Target, 4a-hydroxytetrahydrobiopterin dehydratase from Sediminibacterium: MKCLNADEVIKHMTVLDPSWELHVNAIQRKFVFKDFKNAFSFMSAVAAIAEKLNHHPDWTNNYNTVIIKLNTNDLGCLTELDFIFAREIDILN

Starting antibody Fv, heavy and light variable domains: VH: QVQLQQSGAELMKPGASVKISCKATGYTITSYFLEWVKQRPGHGLEWIGEILPLIGKAHYNEKFKGKATFTADKSSNTAYMQLSSLTSEDSAVYYCARLRGSSSLDGDYWGQGTSVTVSS VL: DIKMTQSPSSMYASLGERVTITCKASQDINNNVNWFQQKPGKSPKTLIYRASNLADGVPSRFSGSGSGQDYSLTISSLEYEDMGIYYCLQGLNDPYTFGSGTKLEIK

This is the structural model for those sequences.
Amino acid sequence: MKCLNADEVIKHMTVLDPSWELHVNAIQRKFVFKDFKNAFSFMSAVAAIAEKLNHHPDWTNNYNTVIIKLNTNDLGCLTELDFIFAREIDILN
Amino acid sequence: QVQLQQSGAELMKPGASVKISCKATGYTITSYFLEWVKQRPGHGLEWIGEILPLIGKAHYNEKFKGKATFTADKSSNTAYMQLSSLTSEDSAVYYCARLRGSSSLDGDYWGQGTSVTVSS
Amino acid sequence: DIKMTQSPSSMYASLGERVTITCKASQDINNNVNWFQQKPGKSPKTLIYRASNLADGVPSRFSGSGSGQDYSLTISSLEYEDMGIYYCLQGLNDPYTFGSGTKLEIK
């Protein structure tokens, strides 16, 4: 697993939903739902993806809002795995 | 243009093993789940499992655990499924497919299928 | 395992007729359902992904709808080329599971 350089990150960002934001060595997206039940159902589906990838998000939930932040923490960078995860999340939403 | 090209038809004897290839062109298999699907006449479609080549992680339908084994060769952009201890129940058409592509940008792709026939 | 109960198993319909095929999941699948068409001797072709999104190159007479456990594929005006077998697939939980298929024939 290797850290992506800036050009590679930009290419991967182009295939994601435009709401994904590039942060320092991470990507982040805010999701807003109708109510807490829908937000939690979404989080449960994301958790299933995380287990399949053995790769887990840094995320928060406040009522109907979920903020998901992805990076490869043990490398301190973005890897292809972070972008695979983001694409799987886009499929759910 | 994305294409999944599978290996040709196989005539096999009971108890043998067969290895089916699925070569991708138009994209790099490393970063996408690749699905394997079985279709027997009159039995519809069954999901065998999937592999993510980047991490070498495979997930199998419990029904096929011990029957099917997935591998991938990143350098040739080719995935493989091996079926072991073949019986007549393994006679089917087998598909590789990329079914979990990102939203409307990529779409889904199916290989053309590989017929495996296990003689008595 | 999530069971996908697809109905009907087969049907005849006339050209221009509205056709509806249904799949019921044994639990809430949060729109994680795809619909496929398979013509004789061909690979399956994706028609609808994520319950309601039309795949590229698929005619607009096809549509998908539903939520929770209940999903439908509709052909608004049947054409001769639509003859074939239709499948739903849930992609939420391992093992992913197909419906049993609906054979659509034109009379």
């Amino acid at each position: 697993m290797k850290c992506l350089n800036a050009d590679e990150v930009i290419k991967h960002m182009t295939v994601l939903d435009p709401s994904w934001e590039l942060h320092v060595n991470a990507i982040q997206r805010k999701f807003v739902f109708k109510d807490f039940k829908n937000a939690f159902s979404f989080m449960s589906a994301v958790a299933a993806i995380a287990e399949k990838l053995n790769h887990h998000p840094d995320w928060t939930n406040n009522y109907n809002t979920v903020i998901i932040k992805l990076n490869t923490n043990d490398l301190g960078c973005l890897t292809e795995l972070d972008f695979i995860f983001a694409r799987e999340i886009d499929i759910l939403n | 243009q994305v294409q999944l090209q599978q290996s040709g038809a196989e005539l096999m004897k009971p108890g043998a093993s067969v290895k089916i290839s699925c070569k991708a062109t138009g994209y790099t298999i490393t970063s996408y789940f690749l699905e394997w699907v079985k279709q027997r006449p009159g039995h519809g479609l069954e999901w065998i499992g999937e592999i993510l080549p980047l991490i070498g992680k495979a997930h199998y339908n419990e029904k096929f655990k011990g029957k099917a084994t997935f591998t991938a060769d990143k350098s040739s952009n080719t995935a493989y499924m091996q079926l072991s201890s073949l019986t007549s129940e393994d006679s089917a058409v087998y598909y590789c497919a990329r079914l979990r592509g990102s939203s409307s940008l990529d779409g889904d792709y199916w290989g053309q299928g590989t017929s495996v026939t296990v003689s008595s | 395992d999530i069971k996908m109960t697809q109905s009907p198993s087969s049907m005849y319909a006339s050209l221009g007729e509205r056709v509806t095929i249904t799949c019921k999941a044994s639990q809430d699948i949060n729109n994680n359902v795809n619909w496929f068409q398979q013509k004789p001797g061909k690979s399956p072709k994706t028609l609808i992904y994520r319950a309601s999104n039309l795949a590229d190159g698929v005619p607009s007479r096809f549509s998908g709808s539903g939520s929770g456990q209940d999903y439908s594929l509709t052909i608004s005006s049947l054409e001769y080329e639509d003859m074939g077998i239709y499948y739903c697939l849930q992609g939420l939980n391992d093992p992913y599971t197909f419906g049993s298929g609906t054979k659509l024939e034109i009379k």

The site is largely helical, spanning target Glu51 to Leu53 and Glu80 to Leu92. Antibody residues are labelled heavy or light and numbered sequentially along each chain; all other residues are the target's. Every structure and effect described here is computed, not measured, and real binding may differ. Each mutant is built on and compared with the baseline, the best design so far.

What happens with heavy Phe33→Tyr and heavy Arg100→Lys?

Prediction: The pair is predicted to destabilize the complex severely. In the baseline, heavy Phe33 rests against target Lys52, Leu53 and Glu88, and heavy Arg100 forms a salt bridge with Glu88. The mutant cannot be placed reliably, so it is unclear whether the added hydroxyl or the altered positive group matters more.

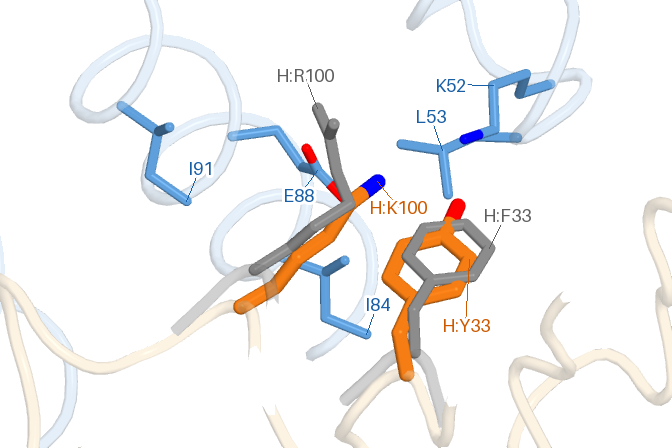
Heavy Phe33→Tyr and Arg100→Lys near target Lys52, Leu53 and Glu88, with old side chains gray, new ones orange and target residues blue. Throughout, dashed lines are the polar contacts of just the one model drawn; the text goes by what most predictions agree on, which may be fewer bonds.

What does heavy Ser102→Gly do?

Prediction: Binding is predicted to stay about the same. This CDR-H3 serine lies against target Arg87, while glycine makes no lasting contact, and heavy Lys57 also loses its hydrogen bond to the Glu51 backbone. The serine side chain seems dispensable.

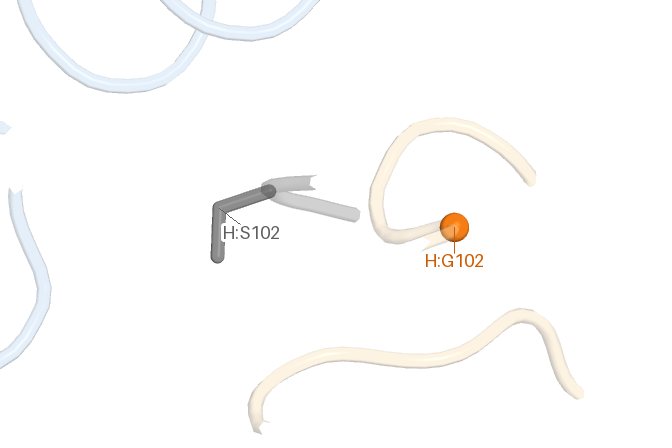
Heavy Ser102→Gly, with the old binder laid onto the new pose and no target residue close enough to draw.

How do heavy Lys57→Glu and light Asn32→Leu fare?

Prediction: This mutant is predicted to bind much more tightly. Light Asn32 in CDR-L1 only grazes target Leu92, whereas leucine nestles against Ile91 and Leu92, a plausible hydrophobic match. Heavy Glu57 gives up the lysine's bond to the Glu51 backbone and hardly reaches Lys52.

Elsewhere, heavy Asp106 gains a salt bridge with Arg87 and light Asn30 a hydrogen bond to the Leu92 backbone, while light Arg50 loses its bond to the Ile91 backbone. Neither edit is tested alone, and both enter the baseline.

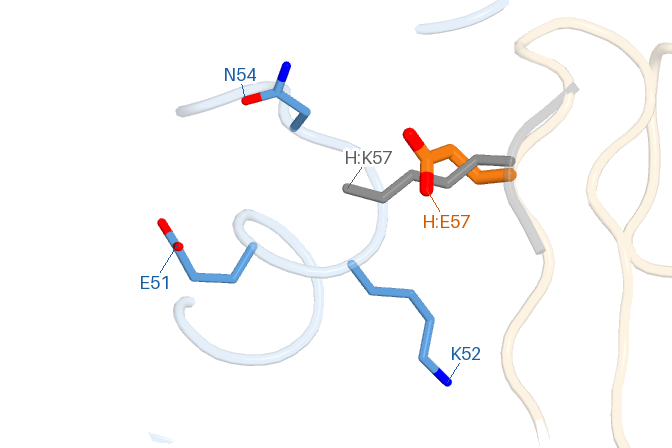
Heavy Lys57→Glu beside target Glu51, Lys52 and Asn54.

Does heavy Thr28→Ser change anything?

Prediction: Binding is expected to be essentially unchanged. Neither side chain keeps contact with the target from this CDR-H1 position, so the missing methyl group probably matters little.

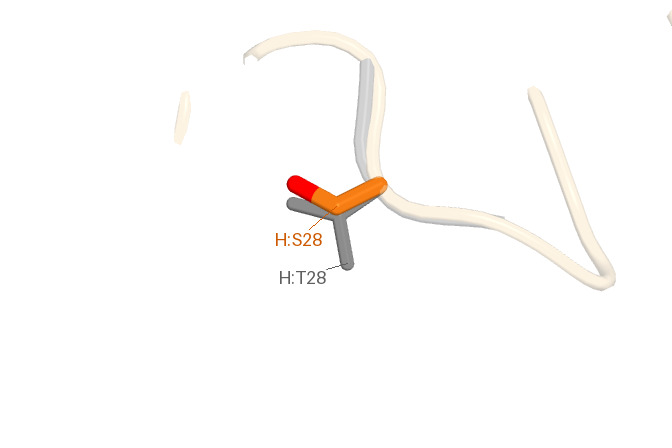
Heavy Thr28→Ser, with no target residue close enough to draw.

What about heavy Phe33→Leu with heavy Ser102→Ala?

Prediction: Together they are predicted to diminish binding. Leucine only brushes target Lys52 and Glu88 and misses Leu53, and heavy Ile55 comes away from Leu53 and Leu81. Alanine, like serine, makes only faint contacts. Since glycine was tolerated there earlier, losing the broad aromatic ring is the likelier cause.

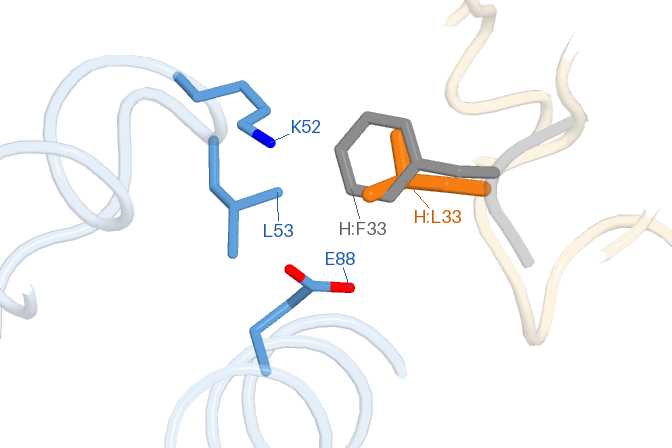
Heavy Phe33→Leu beside target Lys52, Leu53 and Glu88.

And heavy Glu50→Leu with heavy Ser102→Gly?

Prediction: The complex is predicted to be greatly destabilized. Heavy Glu50 in CDR-H2 forms a salt bridge with target Lys52, which leucine cannot do, and the model finds no trustworthy arrangement for the mutant. The glycine edit was neutral on an earlier baseline, which points to the lost charge pair.

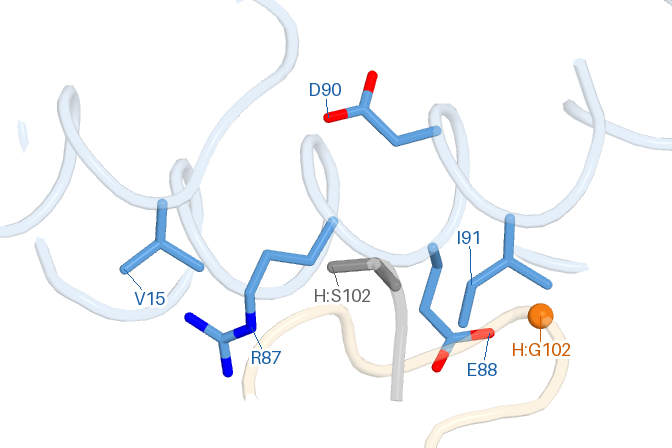
Heavy Ser102→Gly near target Arg87, Asp90 and Ile91, with the mutant laid onto the earlier pose.

What follows from heavy Gly101→Gln?

Prediction: The edit is predicted to boost binding. Both residues merely skim target Ile91, so direct contact does not explain it. Neighbouring heavy Ser102 now settles against Arg87 and Ile91, and heavy His59 bonds to the Lys52 backbone. Replacing flexible glycine may steady CDR-H3. The glutamine joins the baseline.

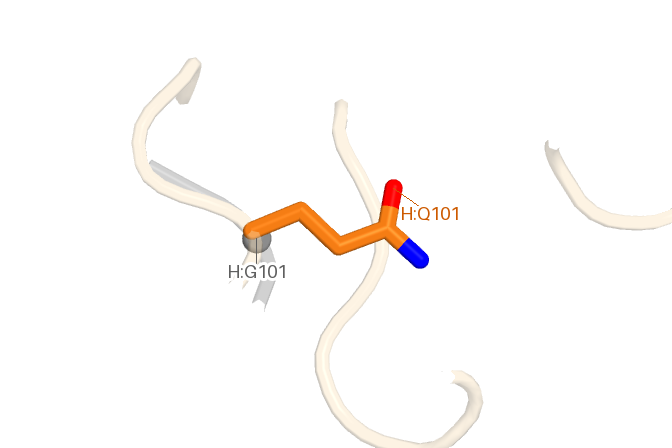
Heavy Gly101→Gln, with no target residue close enough to draw.

How does the antibody respond to heavy Glu57→Lys and heavy Asp108→Thr?

Prediction: It is predicted to bind more tightly. Where glutamate made only glancing contact, the restored lysine lies along target Lys52 and donates hydrogen bonds to the backbone of Glu51 and Lys52. Heavy residue 108 stays clear of the target in either form. Heavy Phe33 loosens from Lys52, and heavy Ser102 from Arg87 and Ile91.

The lysine offers the visible explanation, though an indirect effect of threonine is possible. This also suggests that light Leu32 drove the earlier gain. Both edits are carried forward.

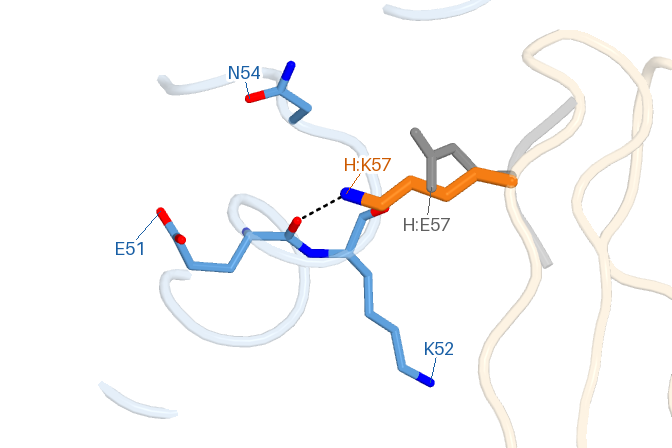
Heavy Glu57→Lys beside target Glu51, Lys52 and Asn54.

What is the effect of heavy Asp106→Met?

Prediction: Predicted binding holds roughly steady. In this baseline the CDR-H3 aspartate only grazes target Val15 and Arg87, while methionine lies against both. The added contact brings no clear benefit, so the aspartate stays.

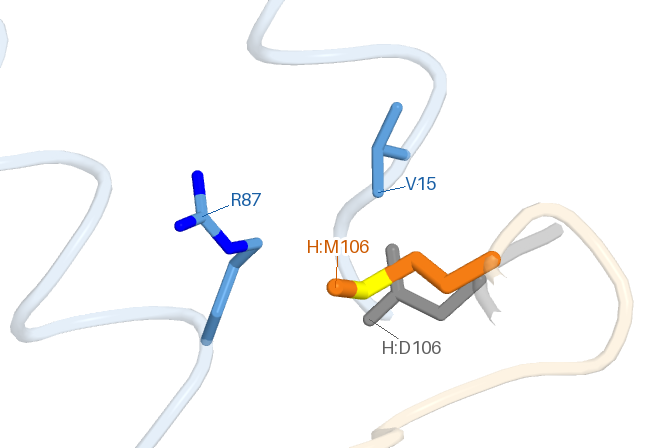
Heavy Asp106→Met beside target Val15 and Arg87.

What if heavy Ser31→Trp is paired with heavy Tyr32→Trp?

Prediction: Far weaker binding is predicted. In the baseline, heavy Ser31 hydrogen-bonds to target Glu80 and, through a backbone bond, to Arg87, which heavy Tyr32 also leans on. The mutant sits differently, with the tryptophans against Ser44 and Glu51. Their combined bulk probably does not fit the original position of CDR-H1.

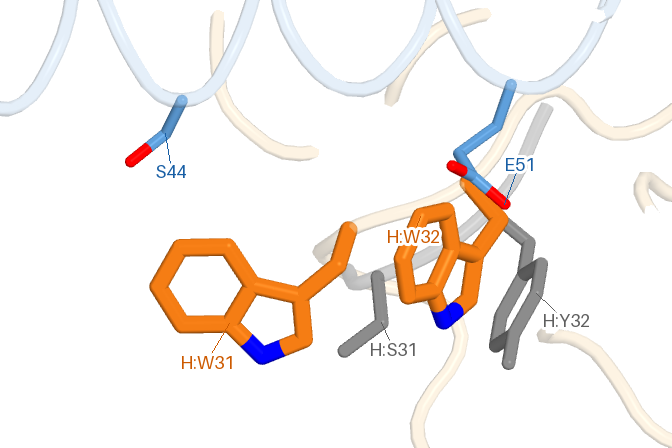
Heavy Ser31→Trp and Tyr32→Trp near target Ser44 and Glu51, with the old binder laid onto the new pose.

Where do heavy Leu105→Phe and light Tyr96→Ser lead?

Prediction: They are predicted to destabilize the complex. Phenylalanine meets target Val15 more fully than leucine does, but the short serine in CDR-L3 loses the tyrosine's hydrogen bond to Lys52. That loss may outweigh the added packing, although the edits are not separated.

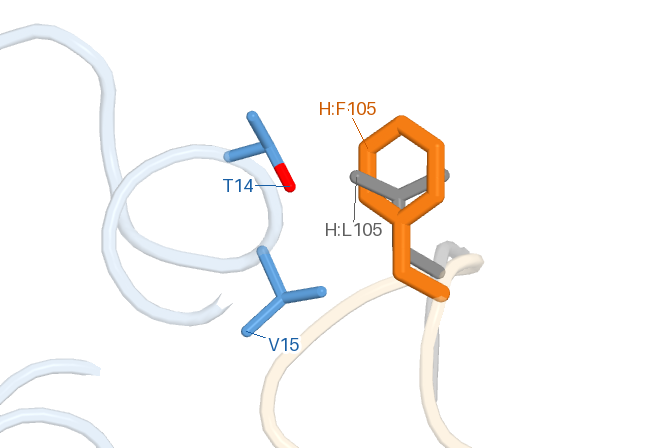
Heavy Leu105→Phe beside target Thr14 and Val15.

What comes of heavy Arg100→Tyr and light Asp94→Glu?

Prediction: Binding is predicted to diminish sharply. Light residue 94 keeps its salt bridge to target Lys52 with either acid. Tyrosine, however, loses the arginine's salt bridge to Glu88 and most of its contact with Ile91, making it the more probable cause.

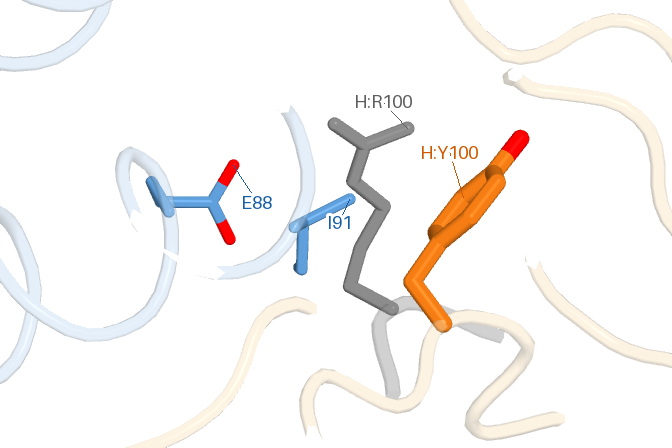
Heavy Arg100→Tyr beside target Glu88 and Ile91.

How does heavy Tyr32→Ser turn out?

Prediction: The mutant is predicted to bind more weakly. The tyrosine ring lies against target Arg87, whereas serine scarcely reaches it or Ile84. Heavy Ser31 also loses its bonds to Glu80 and Arg87, and heavy Arg98 ends up near the like-charged Arg87. The ring appears to support its neighbours as well as touching the target.

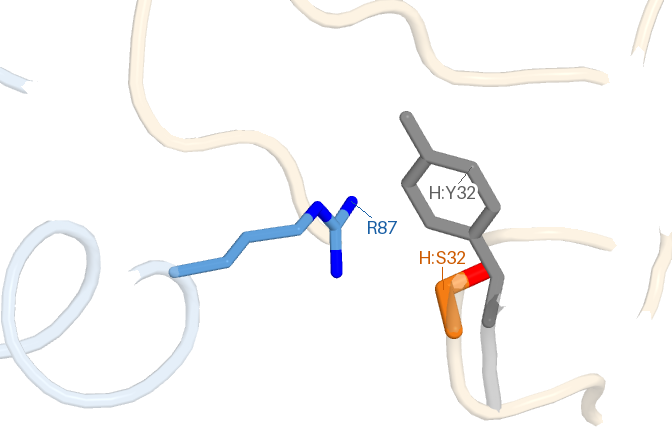
Heavy Tyr32→Ser beside target Arg87.

What does heavy Ser102→Leu bring?

Prediction: The edit is predicted to destabilize the complex substantially. Leucine presses against target Arg87 and Ile91, which serine only brushes, but other contacts go: heavy Phe33 with Glu88, heavy Lys57 with the Lys52 side chain, and heavy Arg100 with Ile91. With glycine tolerated here, the likely problem is bulk that shifts the rest of the interface.

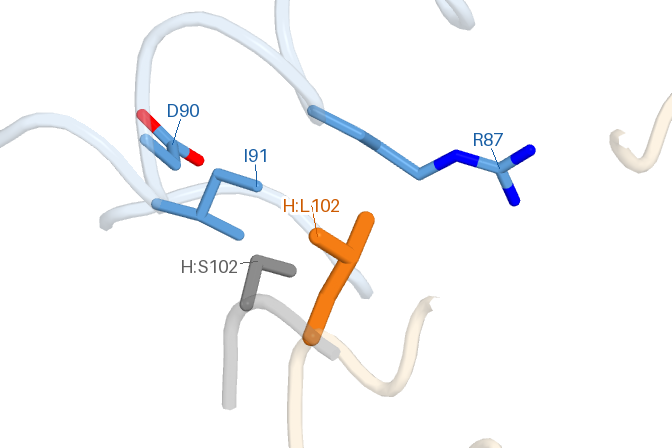
Heavy Ser102→Leu beside target Arg87, Asp90 and Ile91.

What about heavy Arg100→Ser with light Leu32→Val?

Prediction: This pair is predicted to bind much more weakly. Valine keeps the leucine's contacts with target Ile91 and Leu92, but serine forfeits the Glu88 salt bridge and hardly meets Ile91. Heavy Leu54 also leaves Ile84, and heavy Lys57 loses its Glu51 bond. Every mutant replacing heavy Arg100 fares far worse, even with lysine, suggesting that arginine's reach and guanidinium group matter, though each carries another edit.

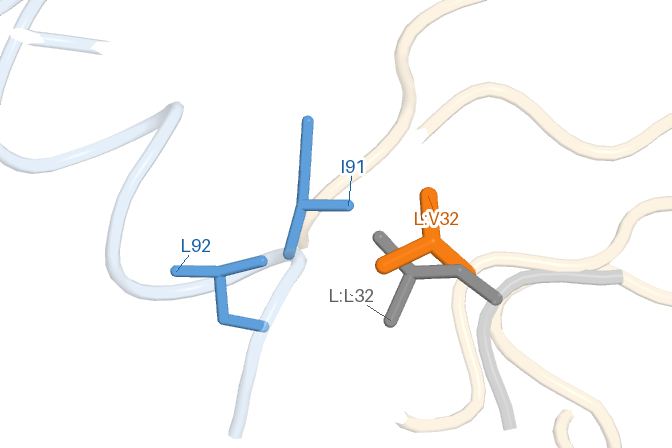
Light Leu32→Val beside target Ile91 and Leu92.

The best design overall carries light Asn32→Leu, heavy Gly101→Gln and heavy Asp108→Thr, with heavy Lys57 restored. It is predicted to bind much more tightly than the start, with a confidently modelled interface.

Final sequence: VH: QVQLQQSGAELMKPGASVKISCKATGYTITSYFLEWVKQRPGHGLEWIGEILPLIGKAHYNEKFKGKATFTADKSSNTAYMQLSSLTSEDSAVYYCARLRQSSSLDGTYWGQGTSVTVSS VL: DIKMTQSPSSMYASLGERVTITCKASQDINNLVNWFQQKPGKSPKTLIYRASNLADGVPSRFSGSGSGQDYSLTISSLEYEDMGIYYCLQGLNDPYTFGSGTKLEIK

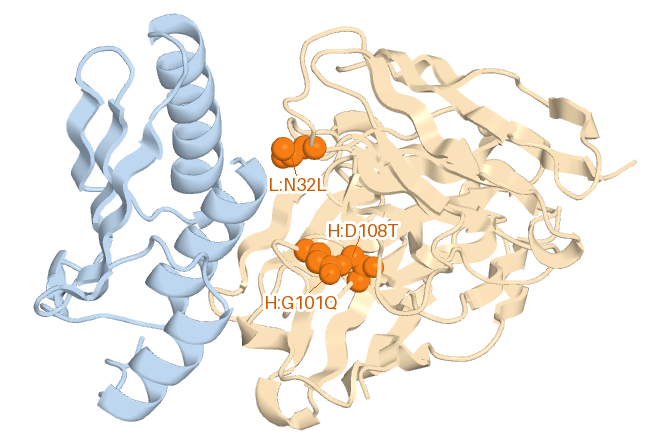
The whole final complex, with the target pale blue, the binder pale orange and side chains that differ from the start as orange spheres.

So what does this target want from a binder?

The predictions favor surrounding target Lys52 with acids and hydrogen-bond partners: heavy Glu50, light Asp94 and light Tyr96, with heavy Lys57 and heavy His59 bonding to the backbone there. They favor arginine at heavy 100 for Glu88, phenylalanine at heavy 33 against Leu53 and Glu88, and heavy Ser31 and heavy Tyr32 facing Glu80 and Arg87.

Hydrophobic side chains suit the exposed Ile91 and Leu92, where light Leu32 sits and light Asn30 and light Arg50 bond to the nearby backbone. Heavy Leu52, heavy Leu54 and heavy Ile55 cover the patch around Leu81 and Ile84, though they are never varied. Glutamine is preferred to glycine at heavy 101.

The predictions disfavor bulk at heavy 102, paired tryptophans at heavy 31 and 32, shrinking the aromatic residues, and removing the charged partners of Lys52 or Glu88. Extra contact alone, as with Val15, brings no clear predicted gain.